The target surface this binder covers is a mixed one: a helix that offers a greasy patch fringed with charged side chains, and next to it a strand edge rich in threonine. The target is the HTH merR-type domain-containing protein from Azospirillum, and the binder is a small protein of 65 residues. Everything here is computed, not measured: structures come from a prediction model, and the effect of each mutation is inferred from how that model scores the interface.

Target sequence: MDPTQTFTAGQVEDLTGLSSETLRVWRRRGFIPPNPGGGWARYTFSSVVLIGVLQDLTANHRLDVSEAHDKFVRGAGGIYIREAADAALNGQPDMWVAVLTGDVDEHDGRAWTVTTTDNPATIFTGMQSPRSVVAVNVGDVARKVLARIERVEGSDDDDAE

Starting binder sequence: MSYQMFSPKANDFYSKLFTYLQSGGDEKTAPPQEELKEYLKSLSETELENFKDMVKRMKKLVKKQ

Predicted complex (target, then binder):
């Protein structure tokens, strides 16, 4: 796969299963990183993986999309997701991204943090009093997107007779 | 292993910094400089190292774009 390749909203639906209607709503609400250009929305591979992660969190963990975005996409989480997508393109081990809660804030506020690891058994080792975690195997999301991209490209080759 | 323990306040600055870097340095997207300087002064040595590492990660990602 060409790492500079971009995808349309319809292709994102084929690659992730997220409907184009939902994607349009999420984009309007500010949950999808903006594209650098004008015209249609064009998505990079890392953006497709990020969308796939949001879909998993909302569908399977039943998180509200605004909370999933706030915890996993805005700030450090988005950086870790993009790094995990790059790692998958380079055939490196699956990277996990996790949001943890616990007693990490001495003030009165609810505290959470985000981490990344290639070994999910170690997610809690850096936190003194962990309480809960939500984690996504972003490498797996990325590999499934890659497999779908390759299936489409391979299908074109099969038709060449 | 992974880096740990980013606070919600750090994430606010990371979000703004990444937007700024992706834009090619558009000053309209730049984080407020006085607030950023005060925030960085409040950090421990370890926290400051973590912040600098995240900025390095962001720059690496932007270069690949």
């Amino acid at each position: 796969m060409d790492p500079t390749q971009t995808f349309t909203a319809g292709q994102v639906e084929d690659l992730t299963g997220l409907s184009s209607e939902t994607l349009r709503v999420w984009r309007r609400r500010g949950f999808i990183p903006p594209n650098p250009g004008g015209g249609w929305a064009r998505y990079t591979f890392s953006s497709v993986v990020l969308i796939g992660v949001l879909q998993d969190l909302t569908a399977n963990h039943r998180l509200d999309v605004s909370e999933a975005h706030d915890k996993f996409v805005r700030g450090a989480g988005g950086i870790y997701i993009r790094e995990a997508a790059d790692a998958a393109l380079n055939g490196q081990p699956d990277m996990w991204v996790a949001v943890l809660t616990g007693d990490v804030d001495e003030h009165d506020g609810r505290a959470w943090t985000v981490t990344t690891t290639d070994n999910p058994a170690t997610i809690f080792t850096g936190m003194q009093s962990p309480r809960s975690v939500v984690a996504v195997n972003v490498g797996d999301v990325a590999r499934k997107v890659l497999a779908r991209i390759e299936r489409v490209e391979g299908s074109d080759d099969d038709d060449a007779e | 292993m992974s880096y740990q323990m980013f606070s919600p306040k750090a994430n606010d600055f990371y979000s703004k910094l990444f937007t700024y870097l992706q834009s090619g340095g558009d000053e309209k997207t730049a984080p407020p400089q006085e607030e950023l300087k005060e925030y960085l002064k409040s950090l421990s040595e370890t926290e400051l190292e973590n912040f600098k590492d995240m900025v390095k990660r962001m720059k690496k990602l932007v270069k690949k774009q």

On the target's helix, Ala76, Ile79 and Tyr80 form the greasy patch, with Arg74, Arg82, Glu83 and Asp86 around it. The strand side contributes Thr113 and Thr115, with Trp112 close by. The binder meets the helix with two helices of its own. The first brings Asn11, Asp12, Tyr14 and Phe18; the last brings Met54, Arg57, Met58, Leu61 and Lys64. Its N-terminal loop, residues 1 to 7, runs along the threonine-rich side. The starting binder is the first working design, and each round is judged against the working design of the moment.

### Round 1: p.Asn11Met

With p.Asn11Met in place, the binder appears to underperform the working design by a wide margin, so the model's verdict is to keep Asn11. In the first helix, Asn11 rests on the target's Gly75 and its side chain hydrogen-bonds to the backbone of Ala76. Met11 still touches Gly75 and reaches Trp112, but the hydrogen bond is gone. A likely reason is that methionine's greasy side chain cannot replace that polar contact.

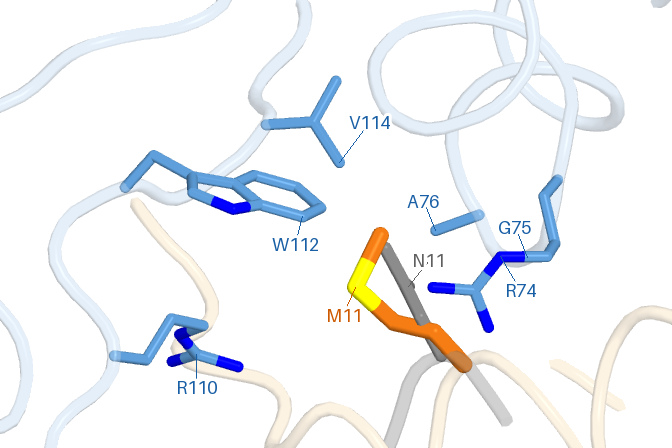
Close-up of p.Asn11Met, with the old side chain in gray, the new one in orange and target residues including Arg74, Gly75, Ala76 and Trp112 in blue. Dashes in these pictures mark polar contacts in a single prediction; some don't hold up in repeat predictions, and the text doesn't count them.

### Round 2: p.Arg57Met

Introduce p.Arg57Met and what you get is a steep predicted decline in binding; the mutation is not kept. Arg57, on the binder's last helix, lies against the target's Tyr80 and forms a salt bridge with Glu83. Met57 touches both residues and Ile79 as well, but it carries no charge. The binder's Lys60 picks up a salt bridge with Glu83, which apparently does not make up for the loss. The inference is that this spot needs a positive charge as well as bulk.

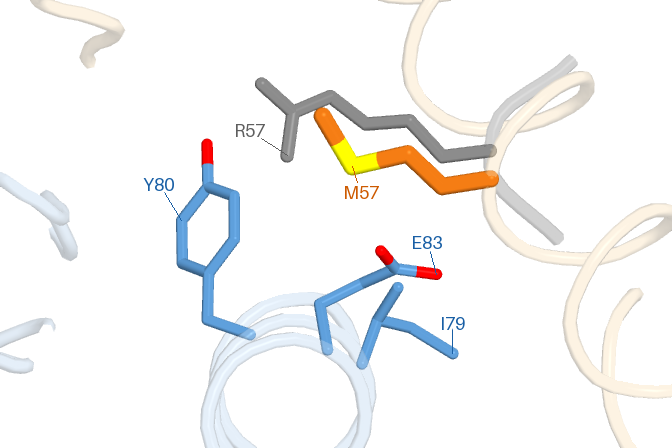
Close-up of p.Arg57Met beside the target's Ile79, Tyr80 and Glu83.

### Round 3: p.Tyr3Arg

There is reason to expect that p.Tyr3Arg makes binding to the target stronger, and the model ranks it plainly ahead. Arg3 joins the working design. Tyr3, in the N-terminal loop, only grazes the target's Tyr80, Val114 and Thr115. Arg3 rests on Thr113 and Met127, and its side chain hydrogen-bonds to Thr115 and to the backbone of Ile123 and Thr125. A long, polar side chain probably suits this polar stretch. Met5 loses a backbone hydrogen bond to Thr113, as it did in both earlier rounds, so that loss alone does not decide the outcome.

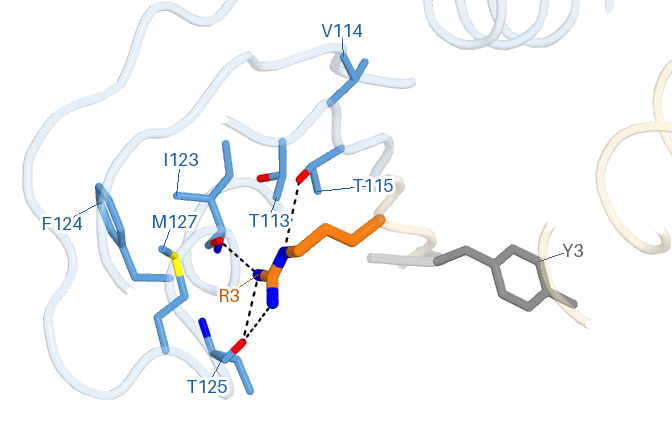
Close-up of p.Tyr3Arg among target residues Thr113, Thr115, Ile123, Thr125 and Met127.

### Round 4: p.Phe6Leu with p.Met54Phe

Per the model, p.Phe6Leu and p.Met54Phe together probably impair recognition of the target, and severely. Both are dropped. Phe6, in the loop, sits against the target's Asp70 and Trp112 and shares a backbone hydrogen bond with Trp112; Leu6 has only loose contacts. On the last helix, Phe54 keeps the same neighbors as Met54: Ala76, Ile79 and Tyr80. Elsewhere, the binder's Tyr14 comes away from Gly75 and Ala76, and Arg57 from Tyr80. The visible losses are greater at position 6, but the pair was tried together, so the blame cannot be assigned.

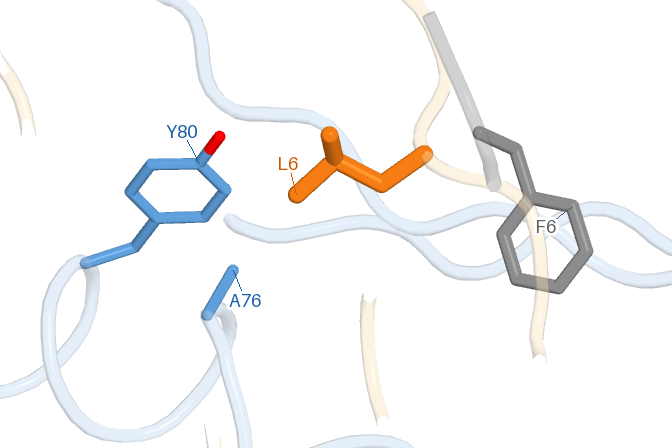
Close-up of p.Phe6Leu near the target's Ala76 and Tyr80, with the old binder laid onto the new pose.

### Round 5: p.Phe18Met

With p.Phe18Met applied, binding to the target is presumably reduced, by a plain margin, and Phe18 stays. Phe18, in the first helix, rests on the target's Ile79 and Arg82. Met18 has only a faint contact with Arg82. The loop gains a little, including a backbone hydrogen bond from Gln4 to Thr115, without rescuing the prediction. It seems that the flexible methionine fills this place less well than the broad aromatic ring.

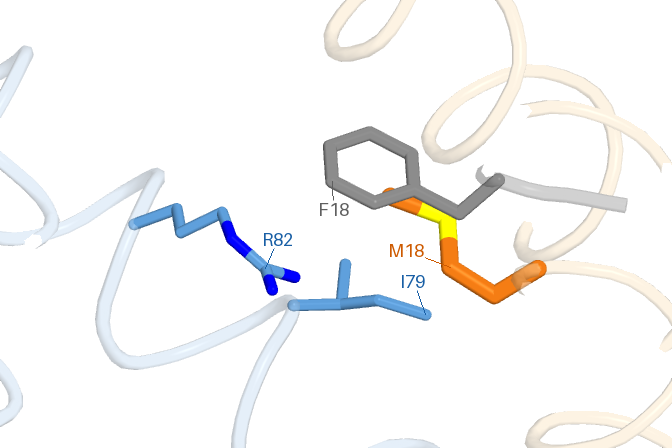
Close-up of p.Phe18Met beside the target's Ile79 and Arg82.

### Round 6: p.Asn11Asp

The p.Asn11Asp variant of the binder loses predicted affinity, plainly though not drastically, and is set aside. On paper it looks attractive. Asp11 keeps the side-chain hydrogen bond to the backbone of the target's Ala76, still touches Gly75, and adds salt bridges with Arg74 and Arg110. The contacts do not explain the poorer ranking. The lesson is that a longer list of contacts need not mean a better predicted interface.

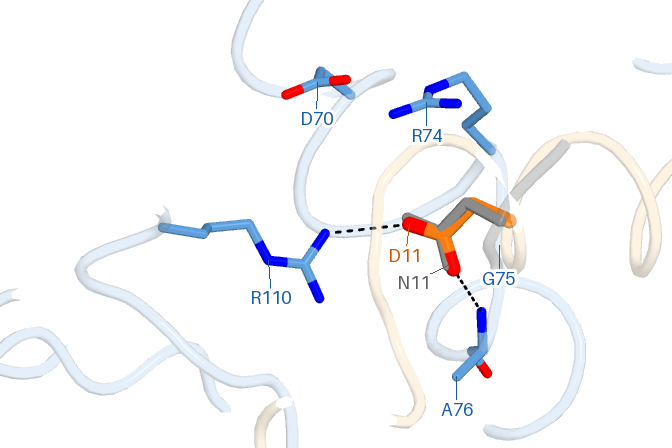
Close-up of p.Asn11Asp among target residues Arg74, Gly75, Ala76 and Arg110.

### Round 7: p.Arg3Phe

With p.Arg3Phe in place, the binder appears to underperform the working design, and the model favors keeping Arg3. The arginine's hydrogen bonds to the target's Thr115, Ile123 and Thr125 all vanish, as does its contact with Thr113 and Met127. Phe3 merely brushes Gly126. A ring that cannot hydrogen-bond is probably a poor match for this polar stretch, which fits the earlier gain on replacing Tyr3.

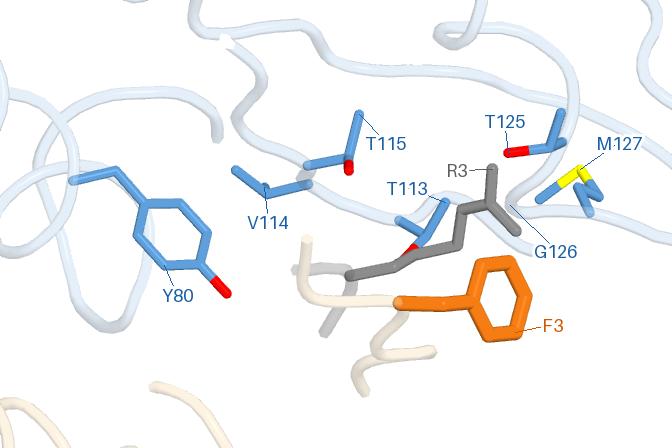
Close-up of p.Arg3Phe near target residues Thr113, Thr115, Thr125, Gly126 and Met127.

### Round 8: p.Gln4Trp

Introduce p.Gln4Trp and what you get is no real shift in predicted binding, so the working design keeps Gln4. Gln4 shares a backbone hydrogen bond with the target's Val114. Trp4 gives that up and lies instead against Leu100, Thr101, Gly102, Thr113 and Pro130, while the whole binder shifts its pose. The new greasy contact and the lost hydrogen bond may roughly cancel.

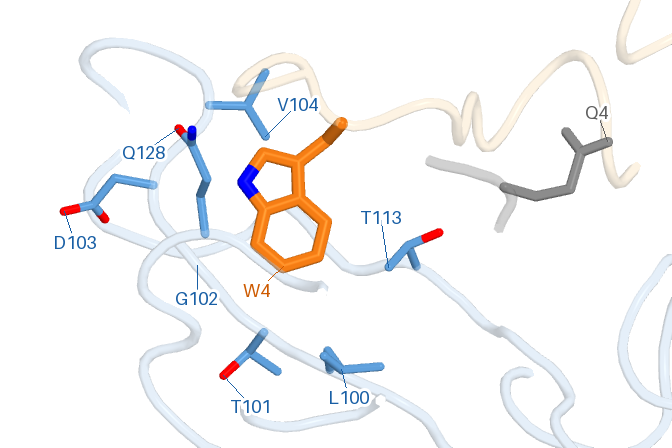
Close-up of p.Gln4Trp near target residues Leu100, Thr101, Gly102 and Thr113, with the old binder laid onto the new pose.

### Round 9: p.Asn11Gln

There is reason to expect that p.Asn11Gln makes binding to the target weaker, by a plain margin; Asn11 remains. Glutamine has the same chemical group as asparagine on a longer chain, and it keeps the side-chain hydrogen bond to the backbone of the target's Ala76. What disappears is the contact with Arg74 and Gly75. The size of asparagine, and not just its polarity, therefore seems to matter here.

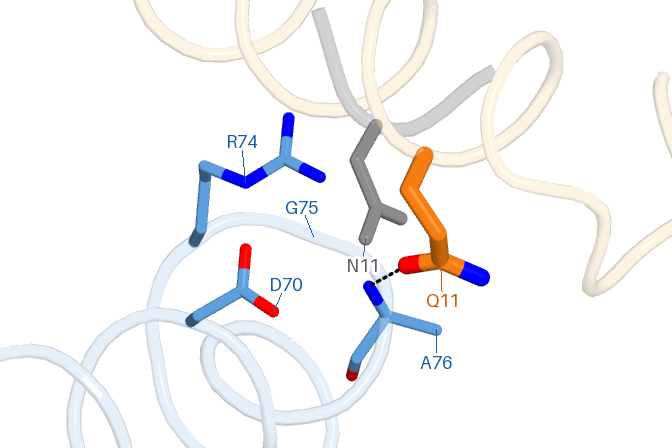
Close-up of p.Asn11Gln beside the target's Arg74, Gly75 and Ala76.

### Round 10: p.Leu61Tyr

Per the model, p.Leu61Tyr probably impairs recognition of the target, and by a large margin. Leu61 is retained. On the last helix, Leu61 nestles against the target's Ile79, Arg82 and Glu83. Tyr61 keeps all three and adds a hydrogen bond to Asp86, yet the binder shifts its pose and Lys64 loses its salt bridge with that same Asp86. The bulkier tyrosine may be hard to fit without disturbing its surroundings.

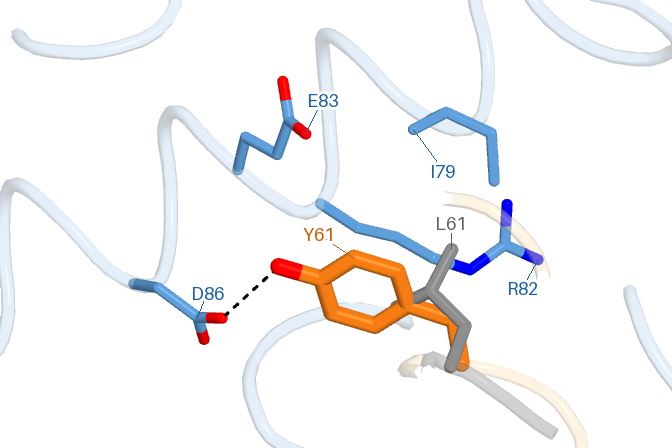
Close-up of p.Leu61Tyr among the target's Ile79, Arg82, Glu83 and Asp86, with the old binder laid onto the new pose.

### Round 11: p.Ser2Gln with p.Asn11Leu

With p.Ser2Gln and p.Asn11Leu applied, binding to the target is presumably much reduced, and neither is kept. Before the change, Ser2 touches the target's Tyr80 and shares a backbone hydrogen bond with Thr116, while Asn11 has its usual contacts with Arg74, Gly75 and Ala76. Afterward the model does not settle on a trustworthy placement, so there are no new contacts to interpret. Leucine cannot make asparagine's hydrogen bond, but the two mutations were not separated.

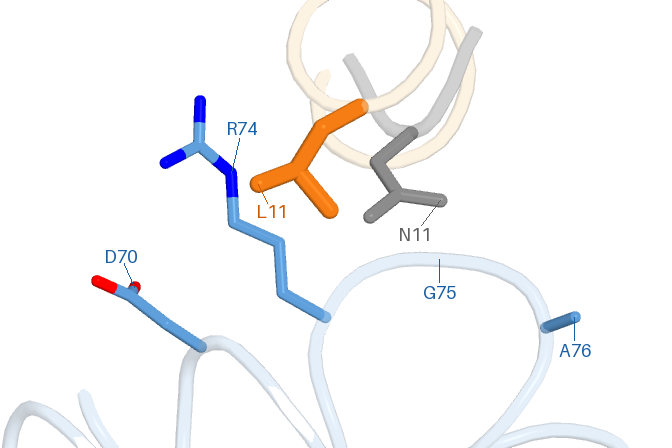
Close-up of p.Asn11Leu near the target's Arg74, Gly75 and Ala76.

### Round 12: p.Phe18Leu

The p.Phe18Leu variant of the binder loses much of its predicted affinity, and Phe18 stays once more. Leu18 still meets the target's Ile79 but no longer reaches Arg82, and the binder's Asn11 comes away from Gly75. As with methionine at this position, a side chain without the aromatic ring probably covers too little of the surface.

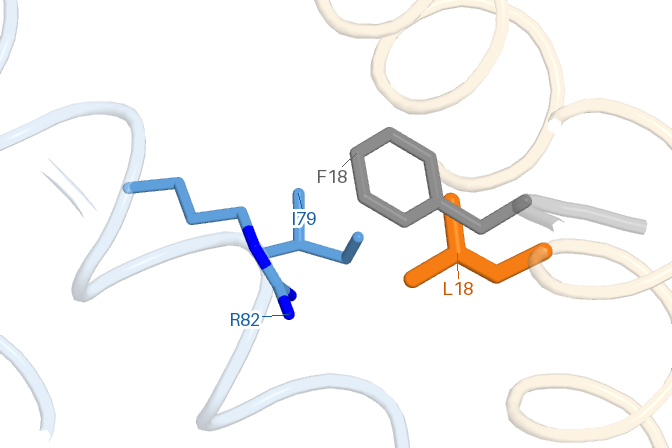
Close-up of p.Phe18Leu beside the target's Ile79 and Arg82.

### Round 13: p.Ser15Gln

With p.Ser15Gln in place, the binder appears to match the working design, which goes forward unchanged. Ser15, in the first helix, has only slight contact with the target's Arg74 and Gly75. The longer Gln15 gains a side-chain hydrogen bond to the backbone of Gly75. The model sees no net benefit, and the contacts do not say why.

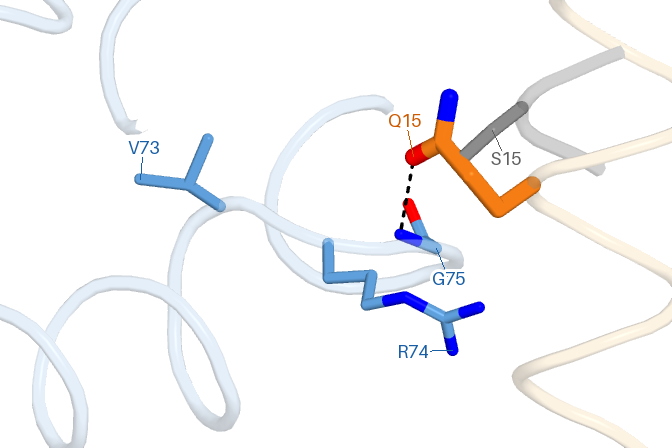
Close-up of p.Ser15Gln beside the target's Val73, Arg74 and Gly75.

### Round 14: p.Lys64Asp

Introduce p.Lys64Asp and what you get is a plain predicted decline in binding; Lys64 is kept. Near the end of the last helix, Lys64 forms a salt bridge with the target's Asp86. Asp64 puts a negative charge close to another, and the likely result is repulsion in place of attraction. A new backbone hydrogen bond from the binder's Ser2 to Thr115 does not offset it.

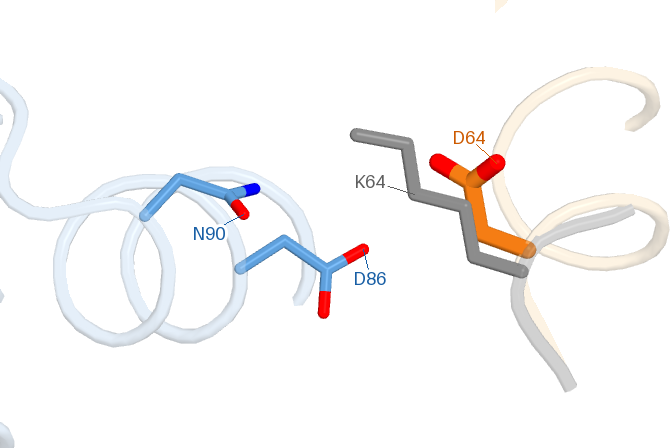
Close-up of p.Lys64Asp near the target's Asp86 and Asn90.

### Round 15: p.Met1His with p.Glu47Phe

There is reason to expect that p.Met1His and p.Glu47Phe together make binding to the target neither stronger nor weaker, and the working design keeps Met1 and Glu47. Met1 gives up its contact with the target's Thr115 and Thr117, and His1 only skims Asp118. Glu47, which has no steady partner, becomes a phenylalanine resting on Asp105. One contact goes and another arrives, but the pair cannot show whether two effects cancel or neither matters.

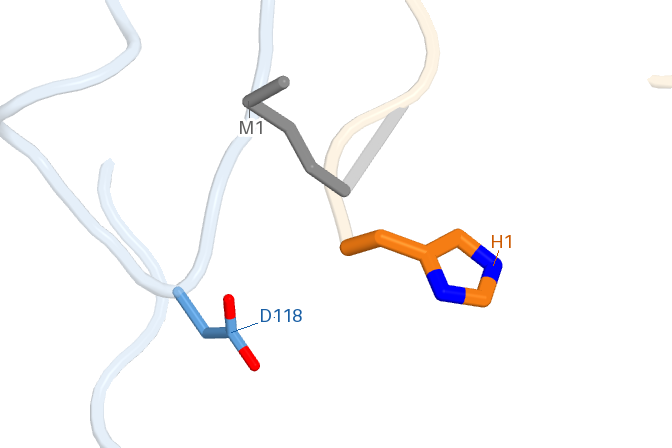
Close-up of p.Met1His near the target's Asp118, with the old binder laid onto the new pose.

### Round 16: p.Met5Glu

Per the model, p.Met5Glu probably enhances recognition of the target, by a plain margin. Glu5 enters the working design beside Arg3. Met5, in the loop, leans on the target's Val104. Glu5 turns to Thr113 instead, and the binder's Arg3 now also touches Thr115. A polar side chain probably fits better than a greasy one beside these threonines.

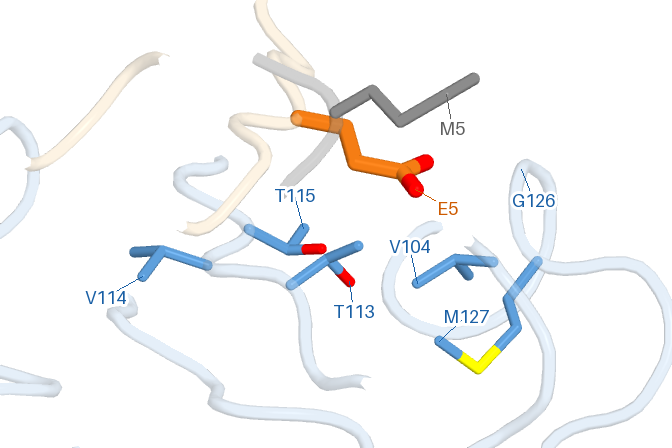
Close-up of p.Met5Glu near target residues Val104, Thr113 and Thr115, with the old binder laid onto the new pose.

### Round 17: p.Ser7Gly with p.Tyr14Leu

With p.Ser7Gly and p.Tyr14Leu applied, binding to the target is presumably enhanced, plainly so, and both are carried forward. Neither site explains much by itself. Gly7 has only faint contacts with the target's Arg110, Trp112 and Thr113, and Leu14 grazes Ala76 just as Tyr14 did. The pose shifts, however. Glu5 now hydrogen-bonds to Thr113, Gln4 makes a backbone hydrogen bond to Thr115, and Phe6 settles on Tyr80. In exchange, Arg3 loses its hydrogen bond to Thr115, and Phe18 and Leu61 each lose a contact. The gain may come from the resettled loop, but it belongs to the pair.

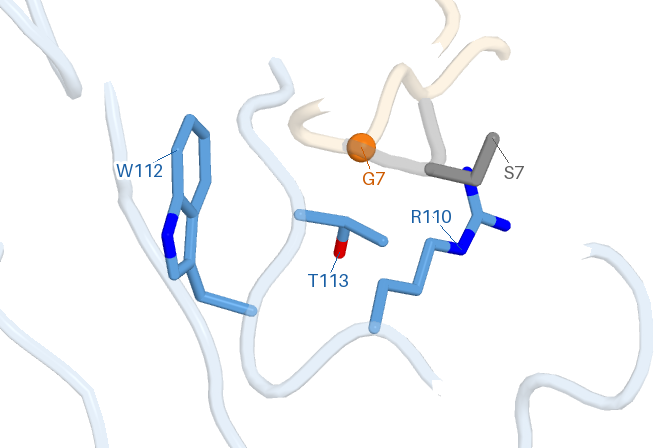
Close-up of p.Ser7Gly near the target's Arg110, Trp112 and Thr113.

### Round 18: p.Glu5Asp

The p.Glu5Asp variant of the binder keeps its predicted affinity, and the working design stays with Glu5. Glu5 touches the target's Thr113 and hydrogen-bonds to it. Asp5 still touches Thr113 but hydrogen-bonds to Thr115. Either acid seems able to find a threonine partner, which suggests that the acidic group matters more than its exact reach.

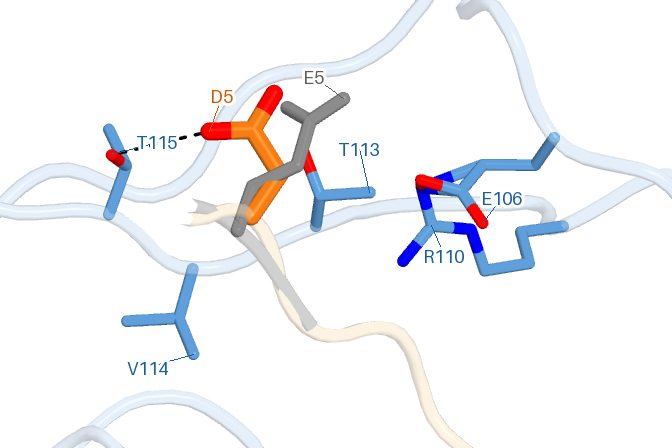
Close-up of p.Glu5Asp among the target's Thr113, Val114 and Thr115.

### Round 19: p.Phe6Arg

With p.Phe6Arg in place, the binder appears to underperform the working design badly, so Phe6 is retained. Phe6 sits on the target's Ala76 and Tyr80 and shares a backbone hydrogen bond with Val114. Arg6 is left with glancing contacts to Asp108 and Trp112. The pose shifts, Gln4 loses its hydrogen bonds to Tyr80 and Thr115, and Pro8 leaves Trp112. A charged side chain is probably a poor substitute for a ring on this greasy patch.

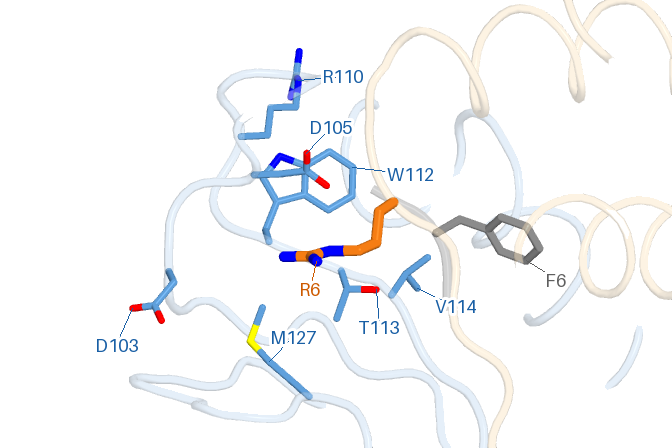
Close-up of p.Phe6Arg near target residues Asp105, Arg110, Trp112 and Val114.

### The finished design

The best design overall is the one reached in round 17, which carries p.Tyr3Arg, p.Met5Glu, p.Ser7Gly and p.Tyr14Leu. It is predicted to bind far better than the starting binder, and the model is confident of its interface.

Final binder sequence: MSRQEFGPKANDFLSKLFTYLQSGGDEKTAPPQEELKEYLKSLSETELENFKDMVKRMKKLVKKQ

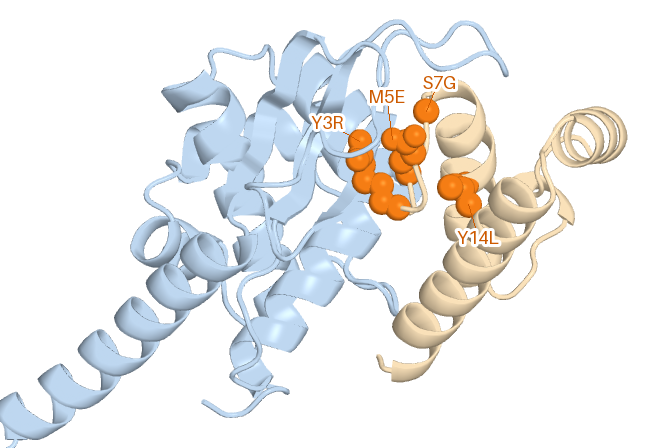
The whole final complex, with the target in pale blue, the binder in pale orange and the side chains that differ from the start as orange spheres.

### What this target wants from a binder

The predictions favor a binder that treats the two halves of this surface differently. Against the target's helix they favor a greasy core with charges at its rim. Phe18 should stay aromatic, since both methionine and leucine rank lower, and Leu61 should not grow into tyrosine. Phe6 also looks important: arginine fails there alone, and leucine fails in company with a change at position 54. Met54 and Met58 cover the same patch, but no round tests either one alone.

At the rim, charge should be complementary. Arg57 faces the target's Glu83 and Lys64 faces Asp86; removing the first charge or reversing the second is predicted to cost binding. Asn11 is the most exacting polar position. Methionine, aspartate and glutamine all rank lower, as does leucine in a paired change, so both its size and its hydrogen bond appear to count.

Along the threonine-rich strand, the predictions favor polar loop side chains: arginine at position 3 over tyrosine or phenylalanine, and an acid at position 5 over methionine. Positions 4 and 15 tolerate the single changes tried. Glycine at 7 and leucine at 14 help as a pair, with their separate shares unknown. What to avoid is greasy side chains at positions 3 and 5, a charge in place of Phe6, negative charge near Asp86, and trust in a new contact simply because it adds to the count.